# A nanobody against an Hpt domain-containing protein

Proline is an unusual residue to find in a helix, since its ring leaves the backbone nitrogen with no hydrogen to donate. Our target, an Hpt domain-containing protein from Oligoflexales, carries one in a helix near the start of its chain.

Target sequence, possibly one domain of the protein: MLIEVDKELEDVFPVYIRNRQEDLMNLEISLERKDFDVLKQIGHKVAGNAAGYGLQDLGKFAKDLESSAADKKLDECQKLVVQMKDYIKGLELKFV

Starting nanobody: EVQLVESGGGLVQAGGSLRLSCVASGITIKNNVSAWYRQPPGNERDWVATIFQDLTAEADSVKGRFTVSRDNAKNTLYLQMNSLEPEDTATYYCWDQKESIWGQGTLVTVSS

Here is the predicted structure of the unmutated complex.
Amino acid sequence: MLIEVDKELEDVFPVYIRNRQEDLMNLEISLERKDFDVLKQIGHKVAGNAAGYGLQDLGKFAKDLESSAADKKLDECQKLVVQMKDYIKGLELKFV
Amino acid sequence: EVQLVESGGGLVQAGGSLRLSCVASGITIKNNVSAWYRQPPGNERDWVATIFQDLTAEADSVKGRFTVSRDNAKNTLYLQMNSLEPEDTATYYCWDQKESIWGQGTLVTVSS
């Protein structure tokens, strides 16, 4: 998926992606531990920041993760974490 | 079988350089989020560098000294380590986000 990103974000985008990599690792640990509070916190954080980087679909997955974690729906949380990983892998960036 | 294999570690004097390689098989790492981590003796695994497409980021402790890169034709991730310090002594691991897998690690020892 081609995403056009504001050129002013080019210098910070790699750090943004690295932070999401760490979030995904923590999400996988939290799924294994059934720690819905951490799942909800990370979902809330990513939902709040992703659109500013042009990643609206990532933000939507994260919002759904926050909601599913609040309802303790483990299977749905697992699916959403997979969707977040696949979204990042499928990105093609153009800085404009 | 999906596998990441690190190589290039060894003993080096402070101020020296090493280049680590991580060869992927069973997956294609092009466009993946791939990273280097290191685990100093008796400590937790620390992030070193990340590559995503043509974008890279490095930990502050290695910025300006270490460079992560990828050769898509060889399906290989690299870490160029310059100006090595004794604090860089660690087992270095490569990691791929899509498969959530680690390599076996390669030991780097930096002597003073």
């Amino acid at each position: 998926m081609l995403i056009e990103v504001d050129k002013e974000l080019e210098d910070v985008f790699p750090v943004y992606i690295r932070n999401r990599q760490e979030d995904l690792m923590n999400l996988e640990i939290s799924l294994e531990r059934k720690d819905f509070d951490v799942l909800k916190q990370i979902g809330h954080k990513v939902a709040g920041n992703a659109a500013g980087y042009g990643l609206q679909d990532l933000g939507k997955f994260a919002k759904d993760l926050e909601s599913s974690a609040a309802d303790k729906k483990l299977d749905e949380c697992q699916k959403l974490v997979v969707q977040m990983k696949d979204y990042i892998k499928g990105l093609e960036l153009k800085f404009v | 079988e999906v596998q990441l294999v690190e190589s290039g570690g060894g003993l080096v004097q402070a101020g020296g350089s090493l280049r680590l390689s991580c060869v992927a098989s069973g997956i294609t790492i092009k466009n993946n989020v791939s990273a280097w981590y290191r685990q100093p003796p008796g400590n937790e695994r620390d992030w070193v560098a990340t590559i995503f497409q043509d974008l890279t980021a490095e930990a502050d402790s290695v910025k300006g000294r270490f460079t992560v890169s990828r050769d898509n034709a060889k399906n290989t991730l690299y870490l160029q380590m310059n100006s090595l310090e004794p604090e860089d002594t660690a087992t270095y691991y490569c990691w791929d986000q899509k498969e959530s897998i680690w390599g076996q690690g390669t030991l780097v020892t930096v002597s003073s």

All structures and binding effects here are computed, not measured. Numbering is sequential along each chain and follows no antibody scheme. Every mutation is in the binder, and each candidate is compared with its parent, the best design so far. The first parent is the starting nanobody, which the model cannot place on the target with confidence.

## Arginine in place of Asn32, isoleucine in place of Phe52, glycines in place of Gln53 and Asp54

One mutation falls in CDR1 and three in CDR2, all at positions with no established contacts. The model suggests that together they leave affinity lower than before. The pose stays uncertain, and no single mutation can be blamed.

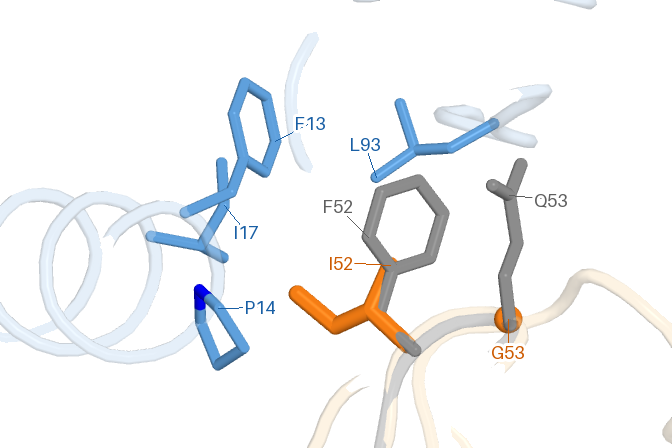
Isoleucine in place of Phe52 and glycine in place of Gln53 near target Phe13, Pro14, Ile17 and Leu93, with the parent laid onto the new pose (old side chains gray, new ones orange, target residues blue). Each close-up shows one of several predicted models, with close polar atoms joined by dashes; only those that persist from model to model count as bonds in the text.

## Glutamate in place of Ala35

A small CDR1 residue with no known partner becomes longer and negatively charged. This binder should bind less avidly than the parent. No reliable pose emerges to explain why.

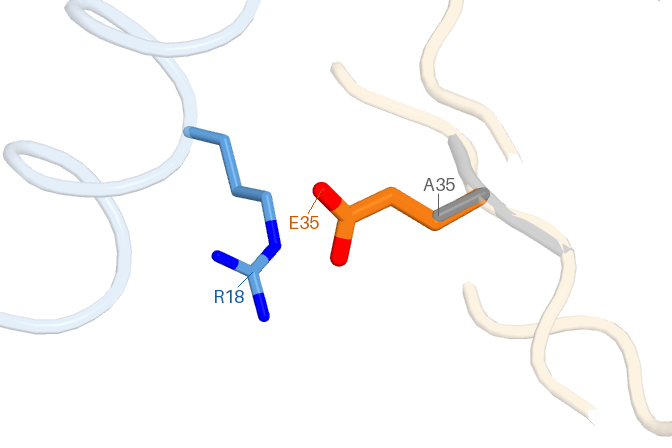
Glutamate in place of Ala35 near target Arg18, with the parent laid onto the new pose.

## Glutamate in place of Lys30, valine in place of Gln53

This candidate reverses a CDR1 charge and removes a CDR2 amide, neither with a defined contact. The pair's predicted effect is to weaken binding. The binder's placement remains unresolved, and so does the cause.

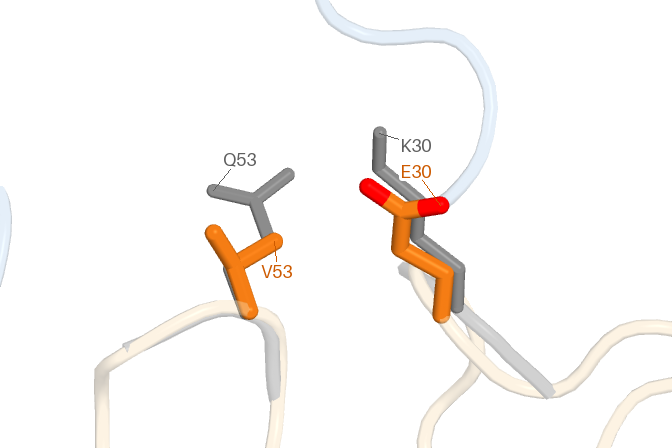
Glutamate in place of Lys30 and valine in place of Gln53, with the parent laid onto the new pose and no target residue close enough to draw.

## Isoleucine in place of Thr50

Thr50, in CDR2, has no assignable contact. The isoleucine substitution is predicted to be roughly neutral for affinity. The new side chain does rest against target Arg18, presumably along its hydrocarbon stem, but without a clear gain the mutation is not kept.

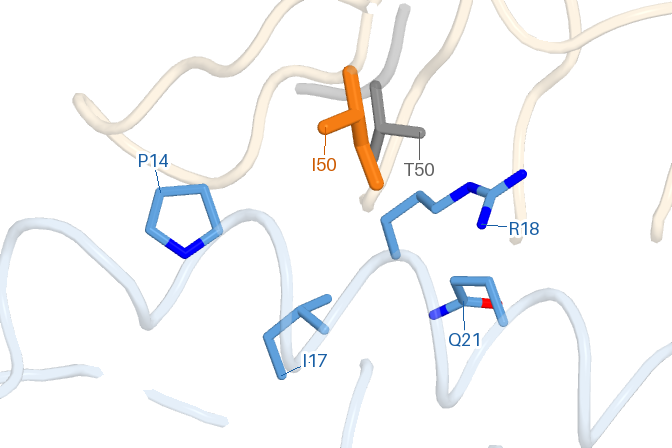
Isoleucine in place of Thr50 with target Pro14, Ile17, Arg18 and Gln21.

## Glutamate in place of Phe52

An aromatic ring in CDR2, its partners unknown, gives way to a carboxylate. The model suggests that affinity falls. Losing nonpolar surface may matter, though there is no dependable pose to check.

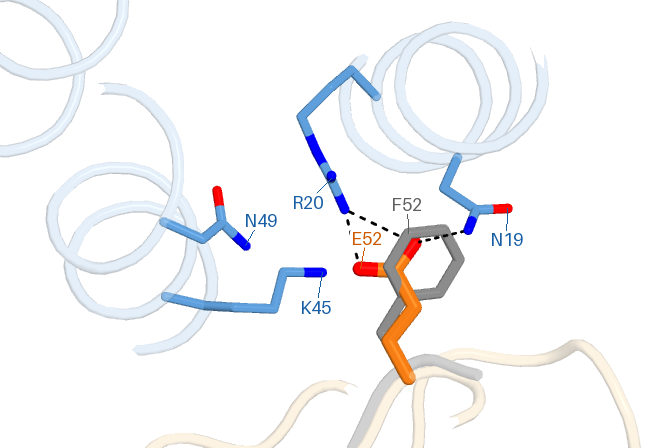
Glutamate in place of Phe52 near target Asn19, Arg20, Lys45 and Asn49, with the parent laid onto the new pose.

## Valine in place of Phe52

The same unplaced ring now becomes a smaller side chain that is still nonpolar. The binder with valine should bind less avidly than the parent. Its pose is again too uncertain to offer a reason.

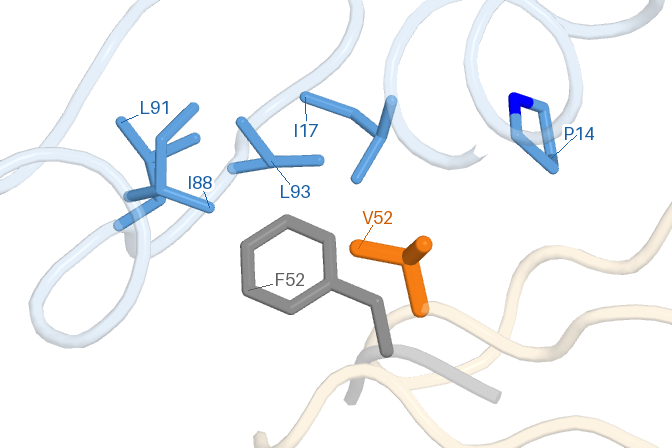
Valine in place of Phe52 with target Pro14, Ile17, Ile88, Leu91 and Leu93.

## Isoleucine in place of Gln97

Gln97 lies in CDR3 and has no defined partner. Isoleucine here is predicted to strengthen binding, and this candidate becomes the parent.

The binder now has a credible pose. Ile97 packs against target Leu24 and makes a hydrogen bond, involving backbone, with target Lys85. A branched nonpolar side chain meeting a leucine plausibly helps settle the loop.

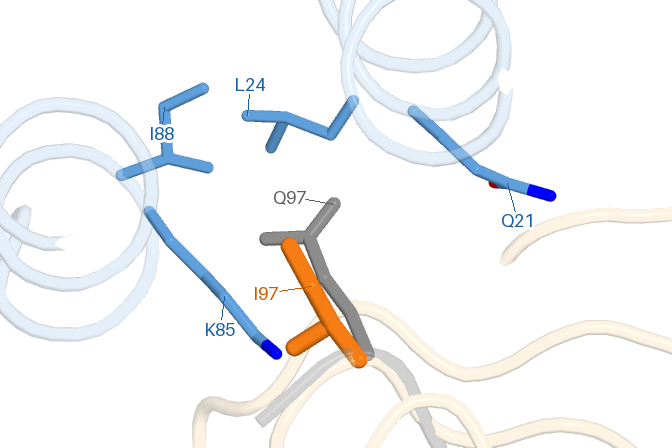
Isoleucine in place of Gln97 with target Gln21, Leu24, Lys85 and Ile88.

## Asparagine in place of Gln53

In the new parent, Gln53 hydrogen-bonds to the backbone of target Leu91, a strand residue. The asparagine substitution sharply reduces predicted affinity, and the model can no longer place the binder. Asparagine keeps the amide but is one methylene shorter, so it probably cannot reach the strand.

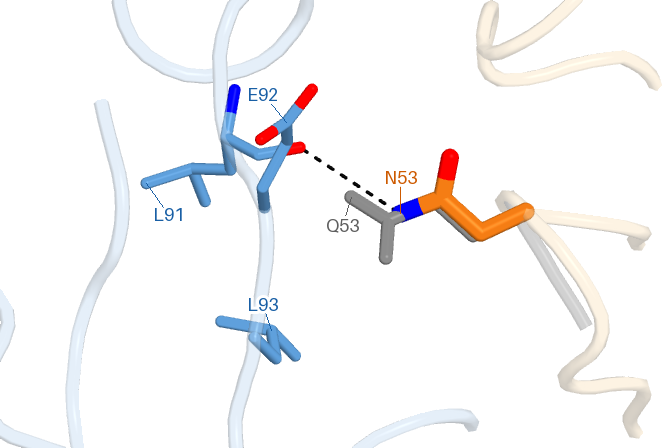
Asparagine in place of Gln53 with target Leu91, Glu92 and Leu93.

## Isoleucine in place of Leu55

Leu55, in CDR2, lies against target Pro14 and Phe95. The model suggests that isoleucine leaves affinity far lower, and the pose becomes unreliable. These residues are isomers, so shape is the likely issue: branching nearer the backbone may spoil the fit against the two rings.

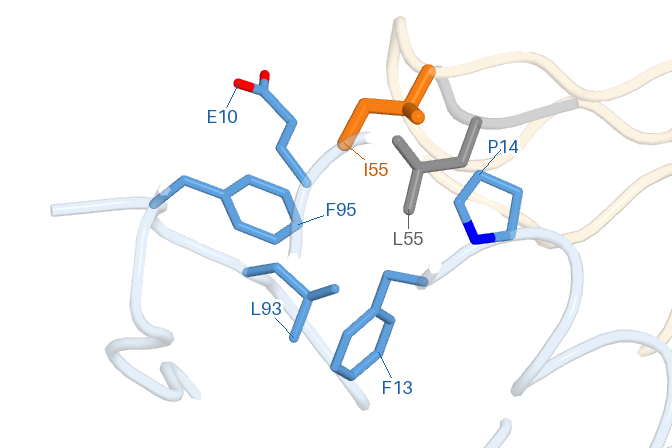
Isoleucine in place of Leu55 with target Glu10, Phe13, Pro14, Leu93 and Phe95.

## Phenylalanine in place of Thr50, isoleucine in place of Gln53, valine in place of Leu55, leucine in place of Trp95

Thr50 touches target Arg18 and hydrogen-bonds to target Gln21, while Trp95, in CDR3, covers target Gln21 and Met25. Gln53 and Leu55 have the partners just described. This binder should bind far less avidly than the parent. No trustworthy pose survives, and with so much disturbed at once we cannot apportion the loss.

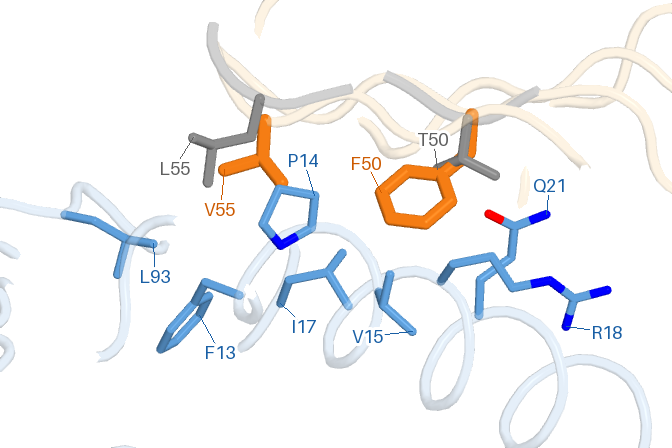
Valine in place of Leu55 and phenylalanine in place of Thr50 near target Pro14, Ile17, Arg18 and Gln21, with the candidate laid onto the parent's pose.

## Isoleucine in place of Val33, tryptophan in place of Ser100

Val33, in CDR1, contacts target Gln21, and Ser100, in CDR3, hydrogen-bonds to target Glu28 and Lys85. The computed effect of the pair is to strengthen binding, and both are carried forward.

Ile33 now meets target Ile17, while Trp100 spreads over target Leu24, Met25 and Lys85. Burying nonpolar surface probably outweighs the lost hydrogen bonds, although this candidate does not separate the two mutations.

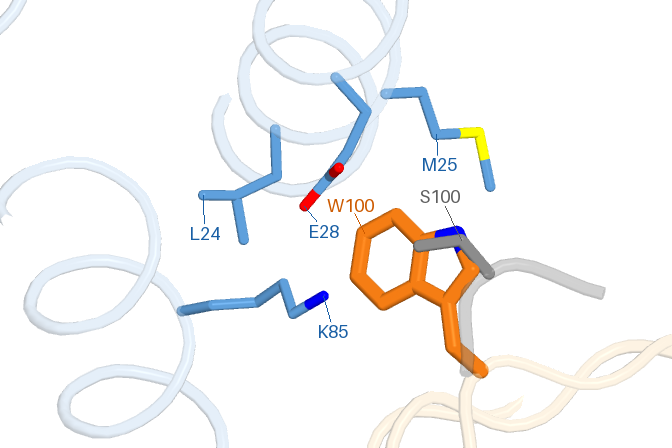
Tryptophan in place of Ser100 with target Leu24, Met25, Glu28 and Lys85.

## Glutamine in place of Ile97

In this parent, Ile97 leans on target Lys89. Restoring the original glutamine greatly reduces predicted affinity and leaves the pose in doubt. With these neighbors, the loop appears to depend on isoleucine's packing.

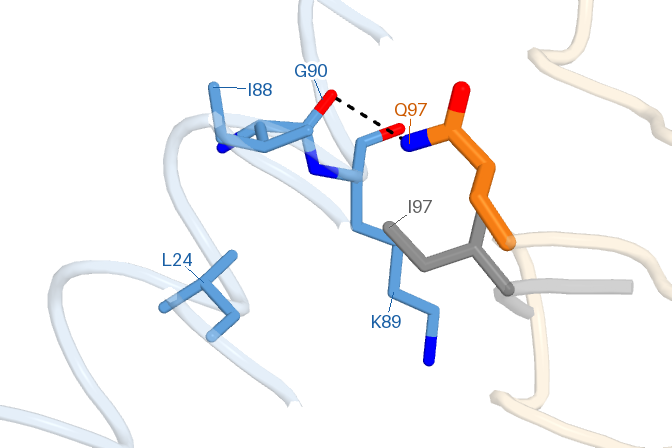
Glutamine in place of Ile97 with target Leu24, Ile88, Lys89 and Gly90.

## Threonine in place of Ile33

Ile33 packs against target Ile17. The model suggests that threonine leaves affinity lower than before. Thr33 only grazes target Ile17 and Gln21, and binder Thr50 loses its hydrogen bond to that glutamine. A smaller, more polar side chain seems a poor match for the nonpolar Ile17.

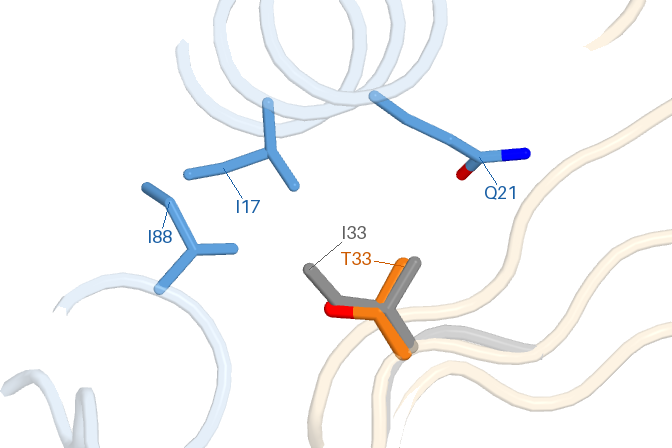
Threonine in place of Ile33 with target Ile17, Gln21 and Ile88.

## Valine in place of Phe52, in the parent carrying Trp100

Phe52 now has defined partners in target Ile17, Leu91 and Leu93. The binder with valine should bind less avidly than the parent.

Val52 touches target Pro14 and Ile17 but misses both leucines. Binder Tyr37 and Thr50 also lose their hydrogen bonds to target Gln21, and binder Ile97 leaves target Lys89. In this setting, removing the ring seems to shift the wider interface.

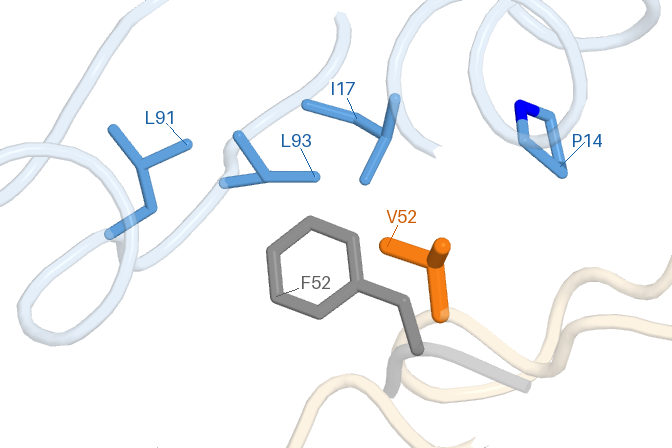
Valine in place of Phe52 with target Pro14, Ile17, Leu91 and Leu93.

## Leucine in place of Ile97

Here the residue resting on target Lys89 is exchanged for its isomer. The predicted effect is to weaken binding severely, with no convincing pose left. Nonpolar character alone is evidently not enough, and isoleucine's branching may suit this version of the loop.

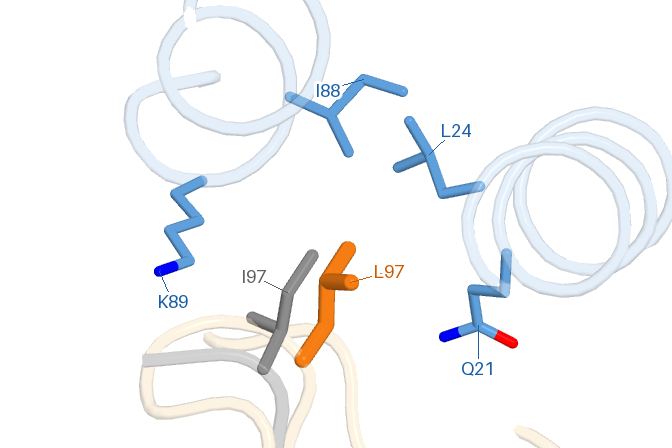
Leucine in place of Ile97 with target Gln21, Leu24, Ile88 and Lys89.

## Threonine in place of Ile33, asparagine in place of Leu55

Polar residues replace the side chains that cover target Ile17, Pro14 and Phe95. The double substitution greatly reduces predicted affinity, and the binder has no clear placement. Thr33 alone cost less, which suggests that losing Leu55 adds to the damage.

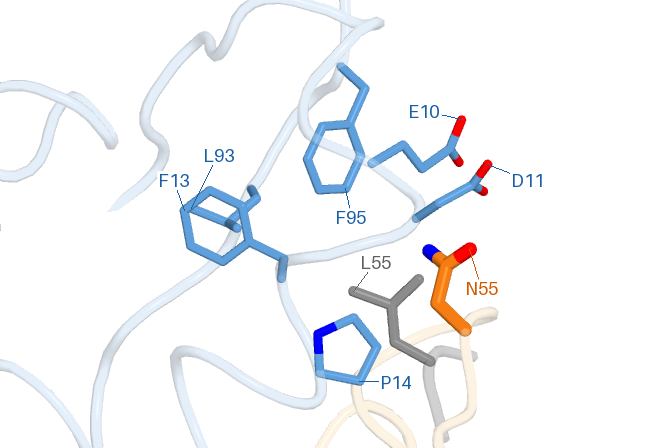
Asparagine in place of Leu55 with target Glu10, Phe13, Pro14, Leu93 and Phe95.

## Arginine in place of Asn32, valine in place of Phe52, glutamine in place of Ile97, threonine in place of Glu99

Asn32 and the CDR3 residue Glu99 make no consistent contact. Phe52 sits against target Ile17, Leu91 and Leu93, and Ile97 against target Lys89. The model suggests that the combination leaves affinity higher than before, and all four mutations pass into the new parent.

Gln97 now packs against target Gln21 and Ile88, hydrogen-bonding to the former and to the backbone of the latter. Val52 touches target Pro14, Thr99 just brushes target Lys89, and Arg32 has no lasting partner. Binder Gln53 gains contact with target Phe95, and binder Trp100 with target Lys89. Meanwhile, binder Tyr37 lets go of target Gln21 and Met25, and binder Thr50 of target Arg18.

Val52 and Gln97 were each unfavorable alone in the same parent, so these mutations do not simply add up. Together the four may allow a different seating in which the glutamine's amide finds partners, but none can take sole credit.

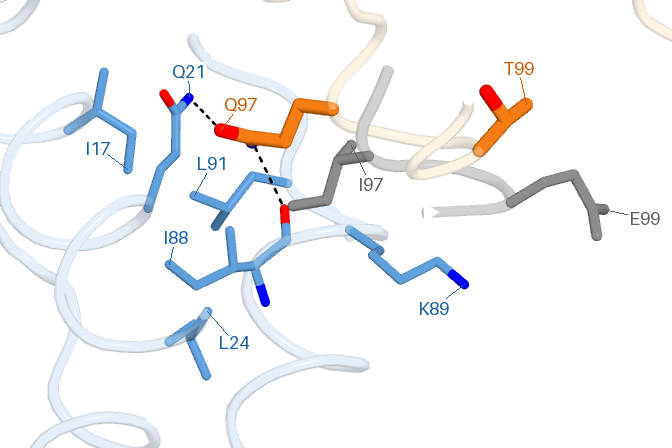
Glutamine in place of Ile97 and threonine in place of Glu99 with target Gln21, Leu24, Ile88 and Lys89.

## Glycine in place of Leu55

Leu55 now spans target Glu10, Pro14 and Phe95. The binder with glycine should bind far less avidly than the parent.

Gly55 makes only glancing contact with target Glu10 and Pro14. Binder Val52 picks up target Phe13 and Phe95, but binder Asp54 comes close to the like charge of target Glu10. Binder Trp95, Trp100 and Trp102 all lose target Met25. The leucine therefore seems to position the whole binder as well as filling its own spot.

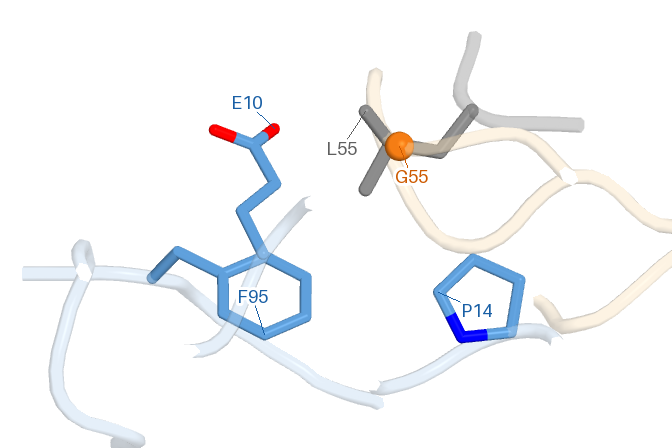
Glycine in place of Leu55 with target Glu10, Pro14 and Phe95.

## Methionine in place of Ser34

Ser34, in CDR1, has no regular contact with the target. Methionine is predicted to strengthen binding, and it is kept. Met34 makes no regular contact either, so the contacts do not explain the gain. An effect on the binder's own packing is one possibility.

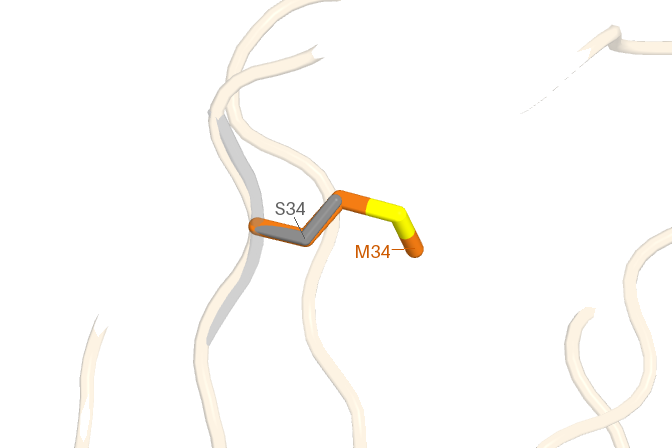
Methionine in place of Ser34, with no target residue close enough to draw.

## The resulting design

That last candidate is the best overall, with a confidently modelled interface and far stronger predicted binding than the starting nanobody. It carries Arg32, Ile33, Met34, Val52, Thr99 and Trp100, while position 97 is back to glutamine.

Final sequence: EVQLVESGGGLVQAGGSLRLSCVASGITIKNRIMAWYRQPPGNERDWVATIVQDLTAEADSVKGRFTVSRDNAKNTLYLQMNSLEPEDTATYYCWDQKTWIWGQGTLVTVSS

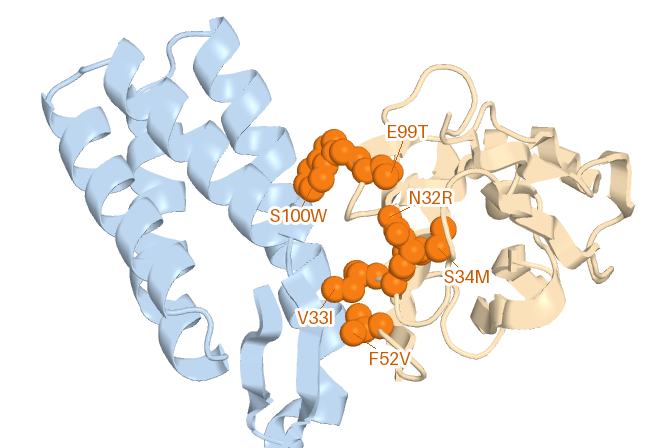
The whole final complex, with the target pale blue, the binder pale orange and side chains that differ from the start as orange spheres.

## What this target wants from a binder

The predictions favor nonpolar cover over two patches. Around target Pro14, binder Leu55 also reaches target Glu10 and Phe95, supported by binder Val52 and Ala57 on the proline. Nearby, binder Ile33 meets target Ile17, and the framework's Trp47 meets target Arg18. Around target Met25, the model favors the broad rings of binder Trp95, Trp100 and Trp102, with Trp100 extending to target Leu24, Lys85 and Lys89.

The favored polar contacts come from glutamines. Binder Gln53 reaches the target's strand backbone, at Leu93 in the final design, and binder Gln97 bonds to target Gln21 and the backbone of target Ile88. Gln97 and Val52 are favored only as part of the set with Arg32 and Thr99; without that set, isoleucine and phenylalanine do better. Binder Met34 is also preferred, for reasons the contacts do not reveal.

The predictions argue against replacing binder Leu55, even with its isomer, and against shortening Gln53, putting threonine at position 33 or putting leucine at position 97. They also caution against judging a mutation apart from its neighbors.